# Tuning a minibinder against an archaeal farnesyl diphosphate synthase

Target, (2E,6E)-farnesyl diphosphate synthase: MNAESILEEHIDIIDREIKKVFESRDFPRELYDMMKYHLGWVDENLEPVERYKGKRFRPTMCLLAYHSLAGVYNKALPAAASIELIHNFSLIHDDIEDRDETRRGKPTVWKHFGVEHAINAGDGMHVLANLAALRLQEVDVADAKIIDVLKILSNTVMKLCEGQYLDMGFENKMDVDIDLYLNMVYRKTAALIEASFWIGAMLATDNKVKIRHFRSFGRNIGIAFQIVDDIIGIWSSKTGKPRASDIRNKKKTLPVIYAISKASREDRAFIQKIYSKKELLSDKEVEKVLALLEKVKAREFSIETARKYEISALQEFDSLGIKNPSLEKIISLSKFLITRSY

Starting binder, 94 residues: RRGRNVARLRELLEEFRERRRFFASIDPRVFGPGGRLFDLRLDFDEAEELAEEILEAAGEGEDPEELEEEMAEIEAEMRDLLEEFDELMAEARQ

Co-folded model of the target and the binder:
Amino acid sequence: MNAESILEEHIDIIDREIKKVFESRDFPRELYDMMKYHLGWVDENLEPVERYKGKRFRPTMCLLAYHSLAGVYNKALPAAASIELIHNFSLIHDDIEDRDETRRGKPTVWKHFGVEHAINAGDGMHVLANLAALRLQEVDVADAKIIDVLKILSNTVMKLCEGQYLDMGFENKMDVDIDLYLNMVYRKTAALIEASFWIGAMLATDNKVKIRHFRSFGRNIGIAFQIVDDIIGIWSSKTGKPRASDIRNKKKTLPVIYAISKASREDRAFIQKIYSKKELLSDKEVEKVLALLEKVKAREFSIETARKYEISALQEFDSLGIKNPSLEKIISLSKFLITRSY
Amino acid sequence: RRGRNVARLRELLEEFRERRRFFASIDPRVFGPGGRLFDLRLDFDEAEELAEEILEAAGEGEDPEELEEEMAEIEAEMRDLLEEFDELMAEARQ
């Protein structure tokens, strides 16, 4: 089964579970409509869409991790819903902080509804994520495990905040080293993917070593996934964005940080000069940066780095010693995310 | 010999805490661009957390056979990480 089919199988059950935290909440309706707009359930006119077309891969990974160990996945649904709500509330707030005007081909919540409403909608969705996780009690999960899930989710949200702080700070810091960048990537992107696998496993078993293998798998896949996004943002034209949009916007992602670390004094000074200005880079400036990236083989380094984390992840599952269809689906979906066309 | 296993794991945790104090003194750039310090710090964090969970479970009287297996596995990993740390520190001094 290919990755897109795996995701499609799970969208409806995940969305039904998420909708449960909205069922008793109809005042003020407009607040919940903003959240539903972001979740993909209503359009720009707040009219219902016939079918959500998103991926929901983090909750899908949580369900598959649980299923691989337990043979069913109904007890993991409230946690999967919470994970997706955390992902989405963070995007509402990140879009404000990053001044992103579009997401998934439509205006962001802050662009369409205003900054103040977007802040409040994100805050509300974060609370709904906690309420979704508390519904684990309704599926007979022991209270001690529910507390553990809430601890994992809360610490994960703190990591998201820490990662966003670091990422925003990099705009004004020219000497970001690769270890610091990877630390930011872990916190901002990989931590929630890690939590998805971690929670799925811990709900299914008390075996601490098995749980840790799933946790470490998720961490490594999450890091690899973001490095692939870094590559795509520079060298892919298939994203619906202009080629090298991350360079034009002066984003310091892995390939650029590597290139700065390998650059001559002259080339480093050039990058520092053009990245310090307020304006987007001109076409000529973009091509000069791309030439520097090629000169130091930054693309090849970035691909090798993503491959390293993919291999590390697969080794965790080799150590697990389990083979079943759900584990194969996890591996298939993870490879799809990391080998995306660019 | 759960009592000895617990004692050994607690000793390894103390060795981890001692070495953790030196992470702030290491400039990661001396190891090249591969993220070696980031990887090692994260491995230390995960191993320490797992060891603490196993020790807590031992105090609560969980299944002794499975727990002994988990202790042996994490003990081996922690020893490998301590050796990796010591090698990294030797490189940083050069």

The target site is largely helical. The binder's second helix runs from a patch around the target's Leu182, Tyr186 and Tyr258 to a basic stretch holding Lys208, Arg212, Arg215 and Arg219, and its third helix lies near the target's Val209. Throughout, residues numbered up to 94 belong to the binder and higher numbers to the target.

All structures and outcomes here come from a structural model, so they are plausible predictions that no experiment has checked.

## Round 1

Q: Binder Asp39 forms a salt bridge with the target's Lys308 and a hydrogen bond with Tyr309, while Asp43 pairs with Arg219. What do D39Q and D43Q do together?

A: Predicted affinity is lower, so the starting design remains the running best. Gln39 only grazes the target, and Gln43 makes no lasting contact. Losing these polar links probably costs binding, though the two mutations cannot be separated.

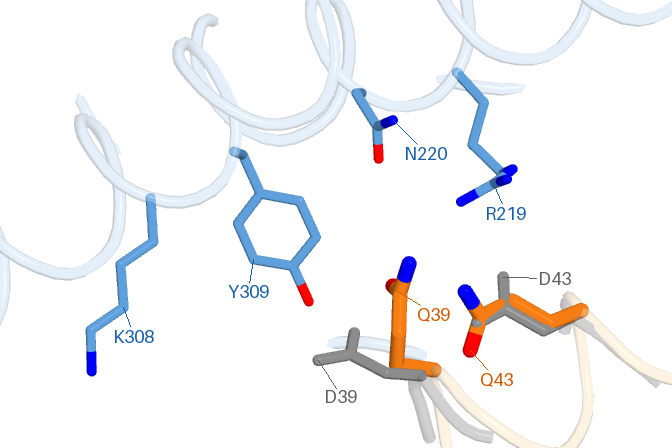
D39Q and D43Q near the target's Arg219, Lys308 and Tyr309, with old side chains gray, new ones orange and target residues blue. Dashes in these pictures mark polar contacts in a single prediction; the text goes by what most predictions agree on, which may be fewer bonds.

## Round 2

Q: Binder Gly34 makes a backbone hydrogen bond to the target's Lys308. How does G34T fare?

A: The variant is expected to be a stronger binder and becomes the running best. Thr34 merely brushes Lys308, but Arg29 gains a salt bridge with Asp175, and Pro33 trades Phe301 for Ile178. The benefit may come from reseating this end of the helix.

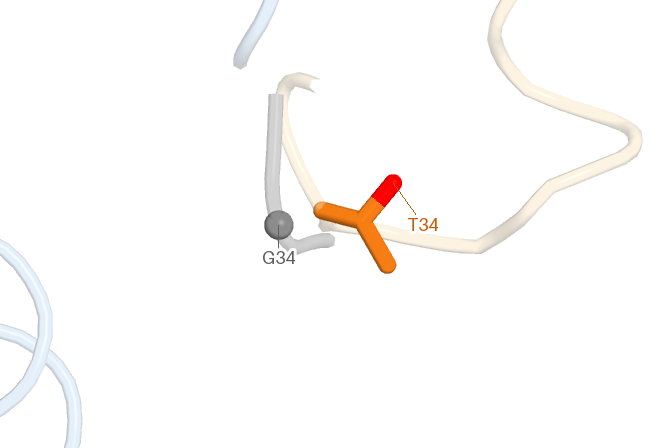
G34T, with no target residue near enough to be drawn.

## Round 3

Q: Binder Pro33 rests against the target's Ile178, Tyr258 and Lys262, and Asp39 engages Lys308 and Tyr309. What follows from P33L with D39W?

A: The pair badly underperforms in silico and is dropped. The model cannot place the binder reliably, so there are no contacts to read. Tryptophan may be too bulky, or proline's shape may be needed.

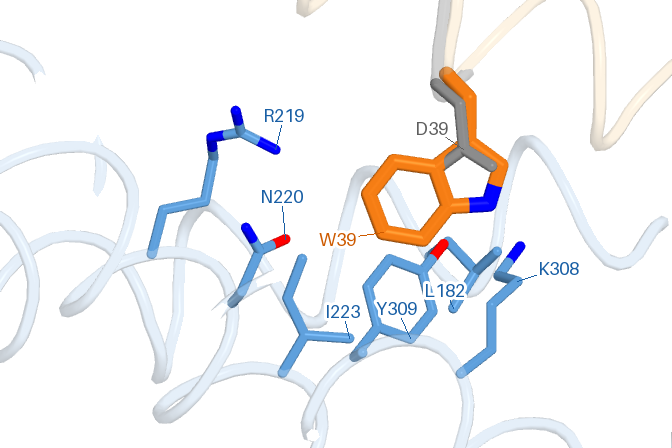
D39W laid onto the earlier design's pose, near the target's Arg219, Ile223, Lys308 and Tyr309.

## Round 4

Q: What if P33V alone replaces the proline that touches the target's Ile178, Tyr258 and Lys262?

A: This variant is predicted to bind more weakly and is set aside. Val33 holds no stable contact and the Arg29–Asp175 bridge disappears, despite new contacts from Gly35 and Glu46. Proline's rigid ring probably helps position the start of the helix.

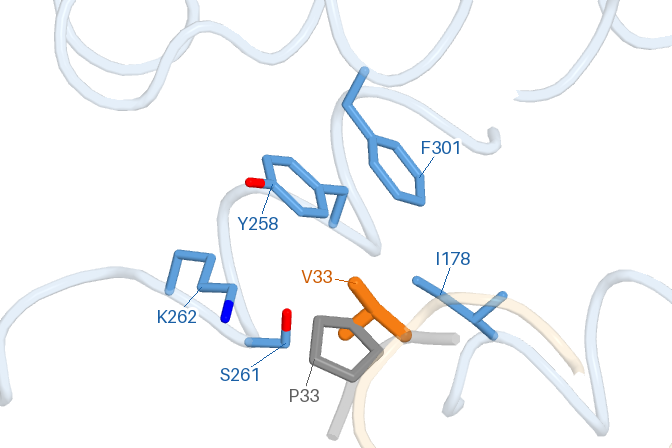
P33V beside the target's Ile178, Tyr258, Lys262 and Phe301.

## Round 5

Q: Binder Phe31 has no consistent contact with the target. What is the effect of F31P?

A: Predicted affinity is far lower, and the running best stands. Pro31 also stays off the target, while Pro28 and Arg29 lose their hold on Asp175, Asp177 and Asp179. Proline lacks a backbone NH and may distort the helix here, displacing the preceding loop.

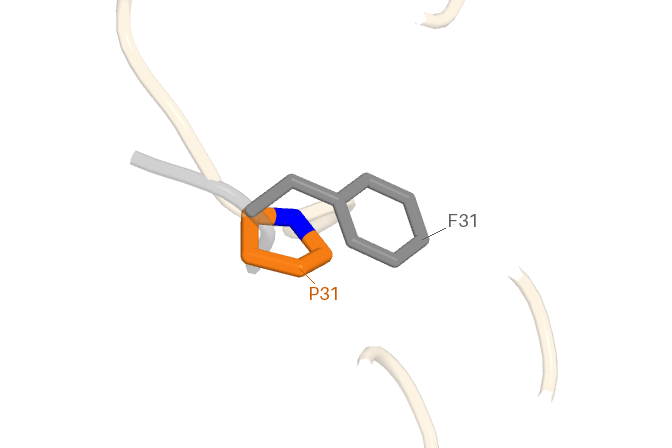
F31P, with no target residue within drawing range.

## Round 6

Q: Binder Leu50 lies against the target's Lys208 and Arg212. Glu70 touches Val209 and hydrogen-bonds to the Lys208 backbone. How do L50V and E70Q perform?

A: The pair is superior by the score and is carried forward. Val50 keeps Arg212, Ile54 now meets Lys208, and Gln70 retains its predecessor's contacts while adding Asn207. Glu46 gains a bridge to Arg215, although several contacts with Asp175 and Asp179 fade. A smaller side chain and a neutral amide may let the helices settle better, but neither is tested alone.

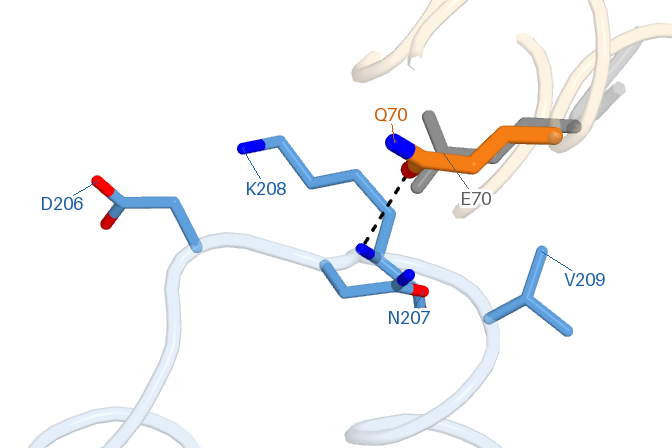
E70Q beside the target's Asn207, Lys208 and Val209.

## Round 7

Q: Binder Gly35 skims the target's Ile178 and Leu182, and Glu53 leans on Lys208. Phe38 sits among Leu182, Asn183, Tyr186 and Ile223, with a backbone hydrogen bond to Asp179. What do G35I, F38V and E53W yield?

A: This is expected to be a much weaker binder and is discarded. No dependable bound arrangement emerges. Removing the well-packed Phe38 ring is a plausible cause, but the other mutations could contribute.

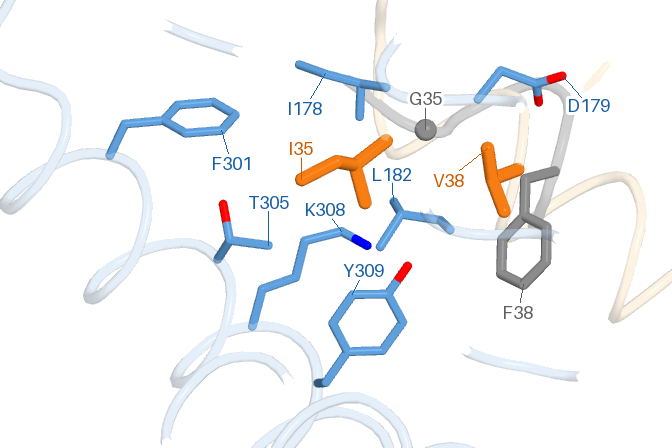
F38V and G35I near the target's Ile178, Asp179, Leu182 and Tyr309.

## Round 8

Q: Binder Ile74 only just reaches the target's Arg212. How does I74L compare?

A: Predicted affinity is essentially unchanged, so Ile74 stays. Leu74 lightly brushes Val209 instead, suggesting a peripheral position where either isomer serves.

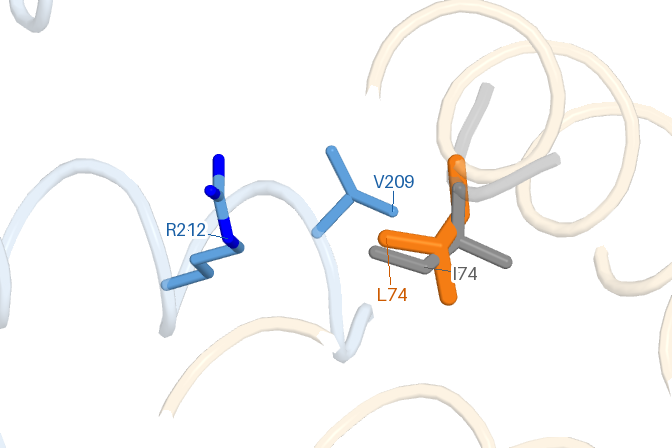
I74L near the target's Val209 and Arg212.

## Round 9

Q: Binder Asp39 pairs with the target's Lys308 and both hydrogen-bonds to and presses against Tyr309. What does D39N do?

A: It is predicted to bind about as tightly and is not adopted. Asn39 loses the salt bridge but keeps its hold on Tyr309, so the charge seems dispensable. Round 1's loss therefore more likely reflects glutamine's extra length or the removal of Asp43.

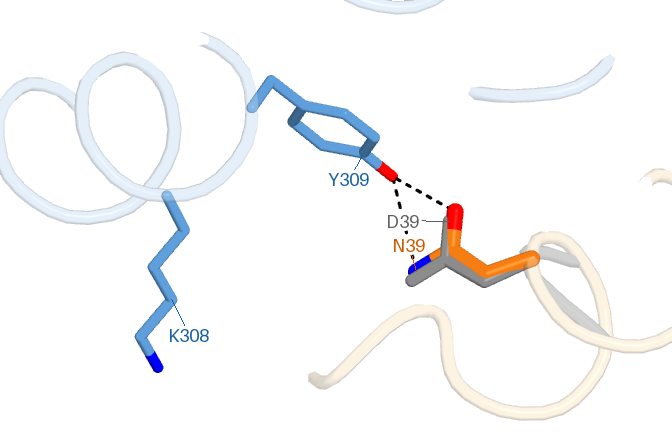
D39N beside the target's Lys308 and Tyr309.

## Round 10

Q: Binder Glu73 touches the target's Val209, while Phe31 has no steady partner. What happens when E73L accompanies F31P?

A: The variant is far inferior by the score and is left behind. Leu73 still touches Val209 and Pro31 remains unengaged, but Pro28, Arg29 and Pro33 lose contacts with Asp177, Ile178 and Asp179. The resemblance to round 5 points to the proline.

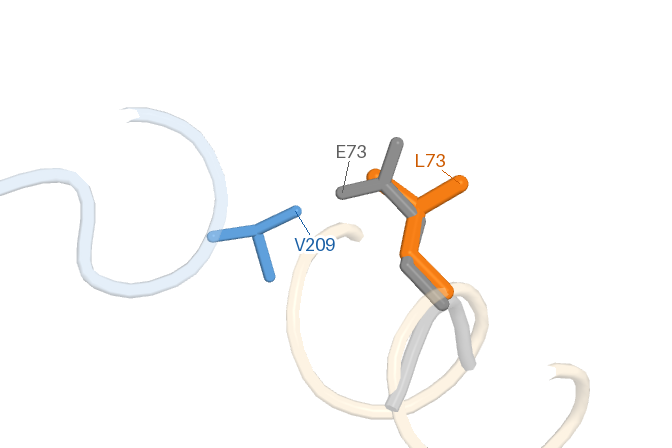
E73L next to the target's Val209.

## Round 11

Q: Binder Glu46 bridges the target's Arg212, Arg215 and Arg219 and hydrogen-bonds to Ser216, but sits near the like-charged Glu194. Asp39 engages Lys308 and Tyr309, and Glu73 touches Val209. What comes of D39S, E46Y and E73T?

A: The two designs perform about equally in silico, and the running best stays. Ser39 keeps the Tyr309 hydrogen bond, and Thr73 keeps Val209. Tyr46 hydrogen-bonds to Tyr186 and Glu194 and lies against the arginines. Its packing plausibly makes up for the lost salt bridges, though the other mutations could mask a gain or loss.

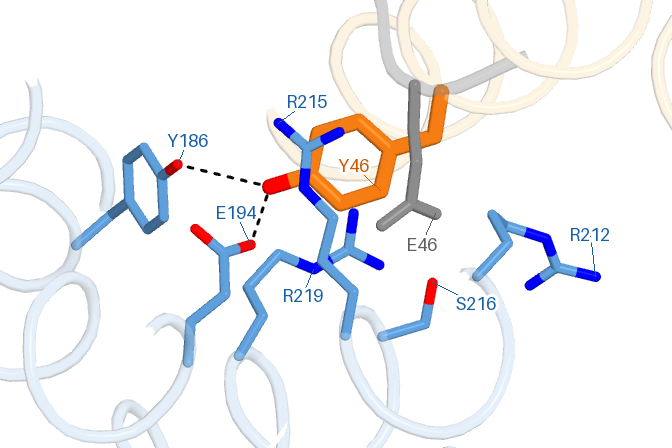
E46Y among the target's Tyr186, Glu194, Arg212, Arg215 and Arg219.

## Round 12

Q: Binder Glu46 faces the target's arginine cluster and Glu194, while Gln70 contacts Asn207, Val209 and the Lys208 backbone. How do E46K and Q70S fare?

A: Predicted affinity is much lower, and neither is kept. The model finds no trustworthy placement. The arginines probably repel lysine, and serine may be too short to replace Gln70.

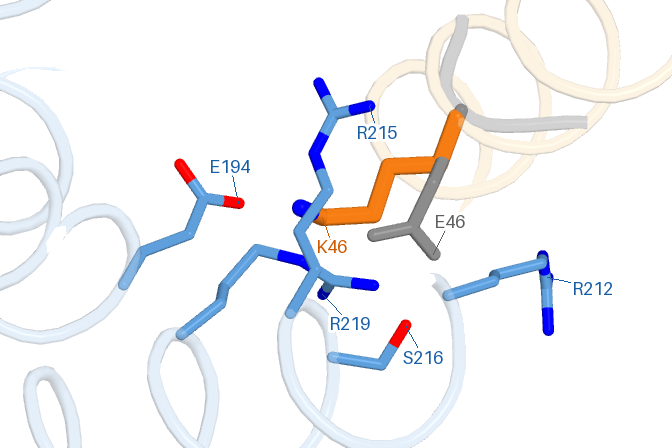
E46K laid onto the earlier design's pose, near the target's Glu194, Arg212, Arg215 and Arg219.

## Round 13

Q: Binder Leu37 grazes the target's Asp179, and Glu46 pairs with the arginines. What do L37N and E46R bring?

A: The variant is predicted to bind more weakly, leaving the running best in place. Asn37 settles against Asp179, but Arg46 sits beside the like-charged Arg215, and Pro28, Arg29 and Pro33 lose contacts. With round 12, this suggests that positive charge suits position 46 poorly, although neither round isolates it.

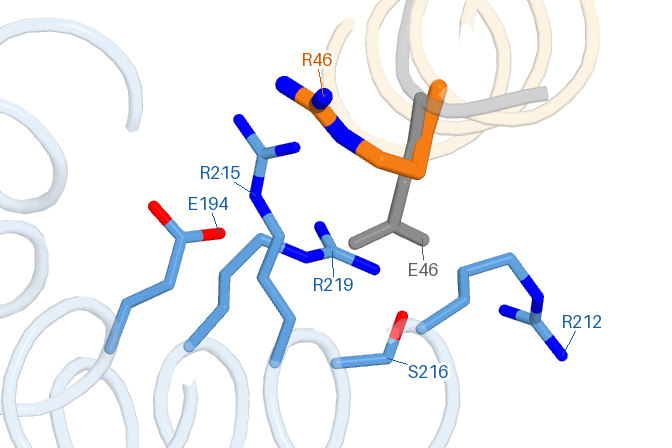
E46R near the target's Glu194, Arg212, Arg215 and Arg219.

## Round 14

Q: Binder Pro28 rests on the target's Asp179, Gly35 skims Ile178 and Leu182, and Glu46 lies between the arginines and Glu194. What results from P28N, G35I and E46Y?

A: The combination outperforms the running best in silico and replaces it. Asn28 makes only glancing contact, Ile35 packs against Ile178 and Leu182, and Tyr46 repeats its round 11 interactions. Phe31 now meets Ile178, Ile257 and Tyr258, while Pro33 withdraws from Ile178 and Tyr258. Added hydrophobic packing is a likely reason, though no single mutation can be credited. Ile35 is evidently tolerable, which shifts suspicion in round 7 toward F38V or E53W.

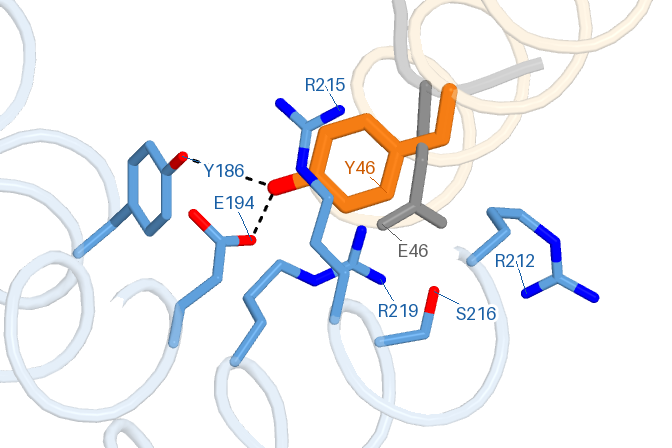
E46Y beside the target's Tyr186, Glu194, Arg212, Arg215 and Arg219.

## The resulting design

The best design overall carries P28N, G34T, G35I, E46Y, L50V and E70Q. Its interface is modelled with confidence, and it is predicted to bind far more tightly than the start.

Final sequence: RRGRNVARLRELLEEFRERRRFFASIDNRVFGPTIRLFDLRLDFDYAEEVAEEILEAAGEGEDPEELEEQMAEIEAEMRDLLEEFDELMAEARQ

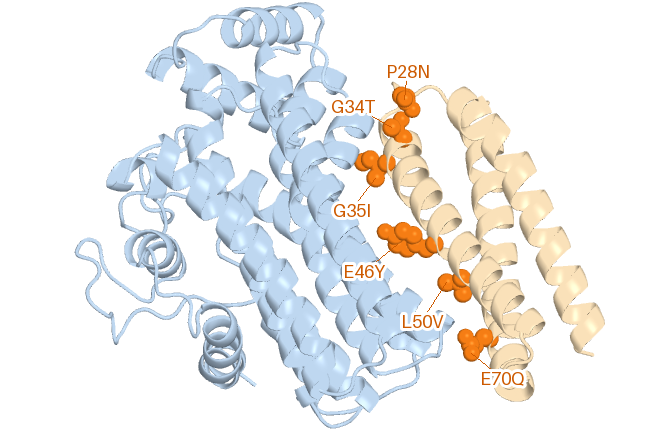
The whole final complex, with the target pale blue, the binder pale orange and side chains that differ from the start as orange spheres.

## What this target wants

The predictions favor hydrophobic packing early in the binder's second helix: Phe31 and Ile35 around the target's Ile178, supported by Thr34, and Phe38 against Leu182 and Tyr186. Position 39 suits a short polar side chain that hydrogen-bonds to Tyr309, charged or not.

Along the target's basic stretch, they favor acids at binder positions 43, 49 and 77, paired with Arg219, Arg215 and Arg212 respectively. Position 46 accepts glutamate or tyrosine, the latter packing against the arginines while hydrogen-bonding to Glu194. Compact Val50 and neutral Gln70 work together near Lys208, while positions 73 and 74 appear tolerant.

The predictions disfavor proline at 31 and valine in place of Pro33. On less direct evidence, from combined mutations, they also argue against shrinking Phe38, adding bulk at 39 and placing positive charge at 46.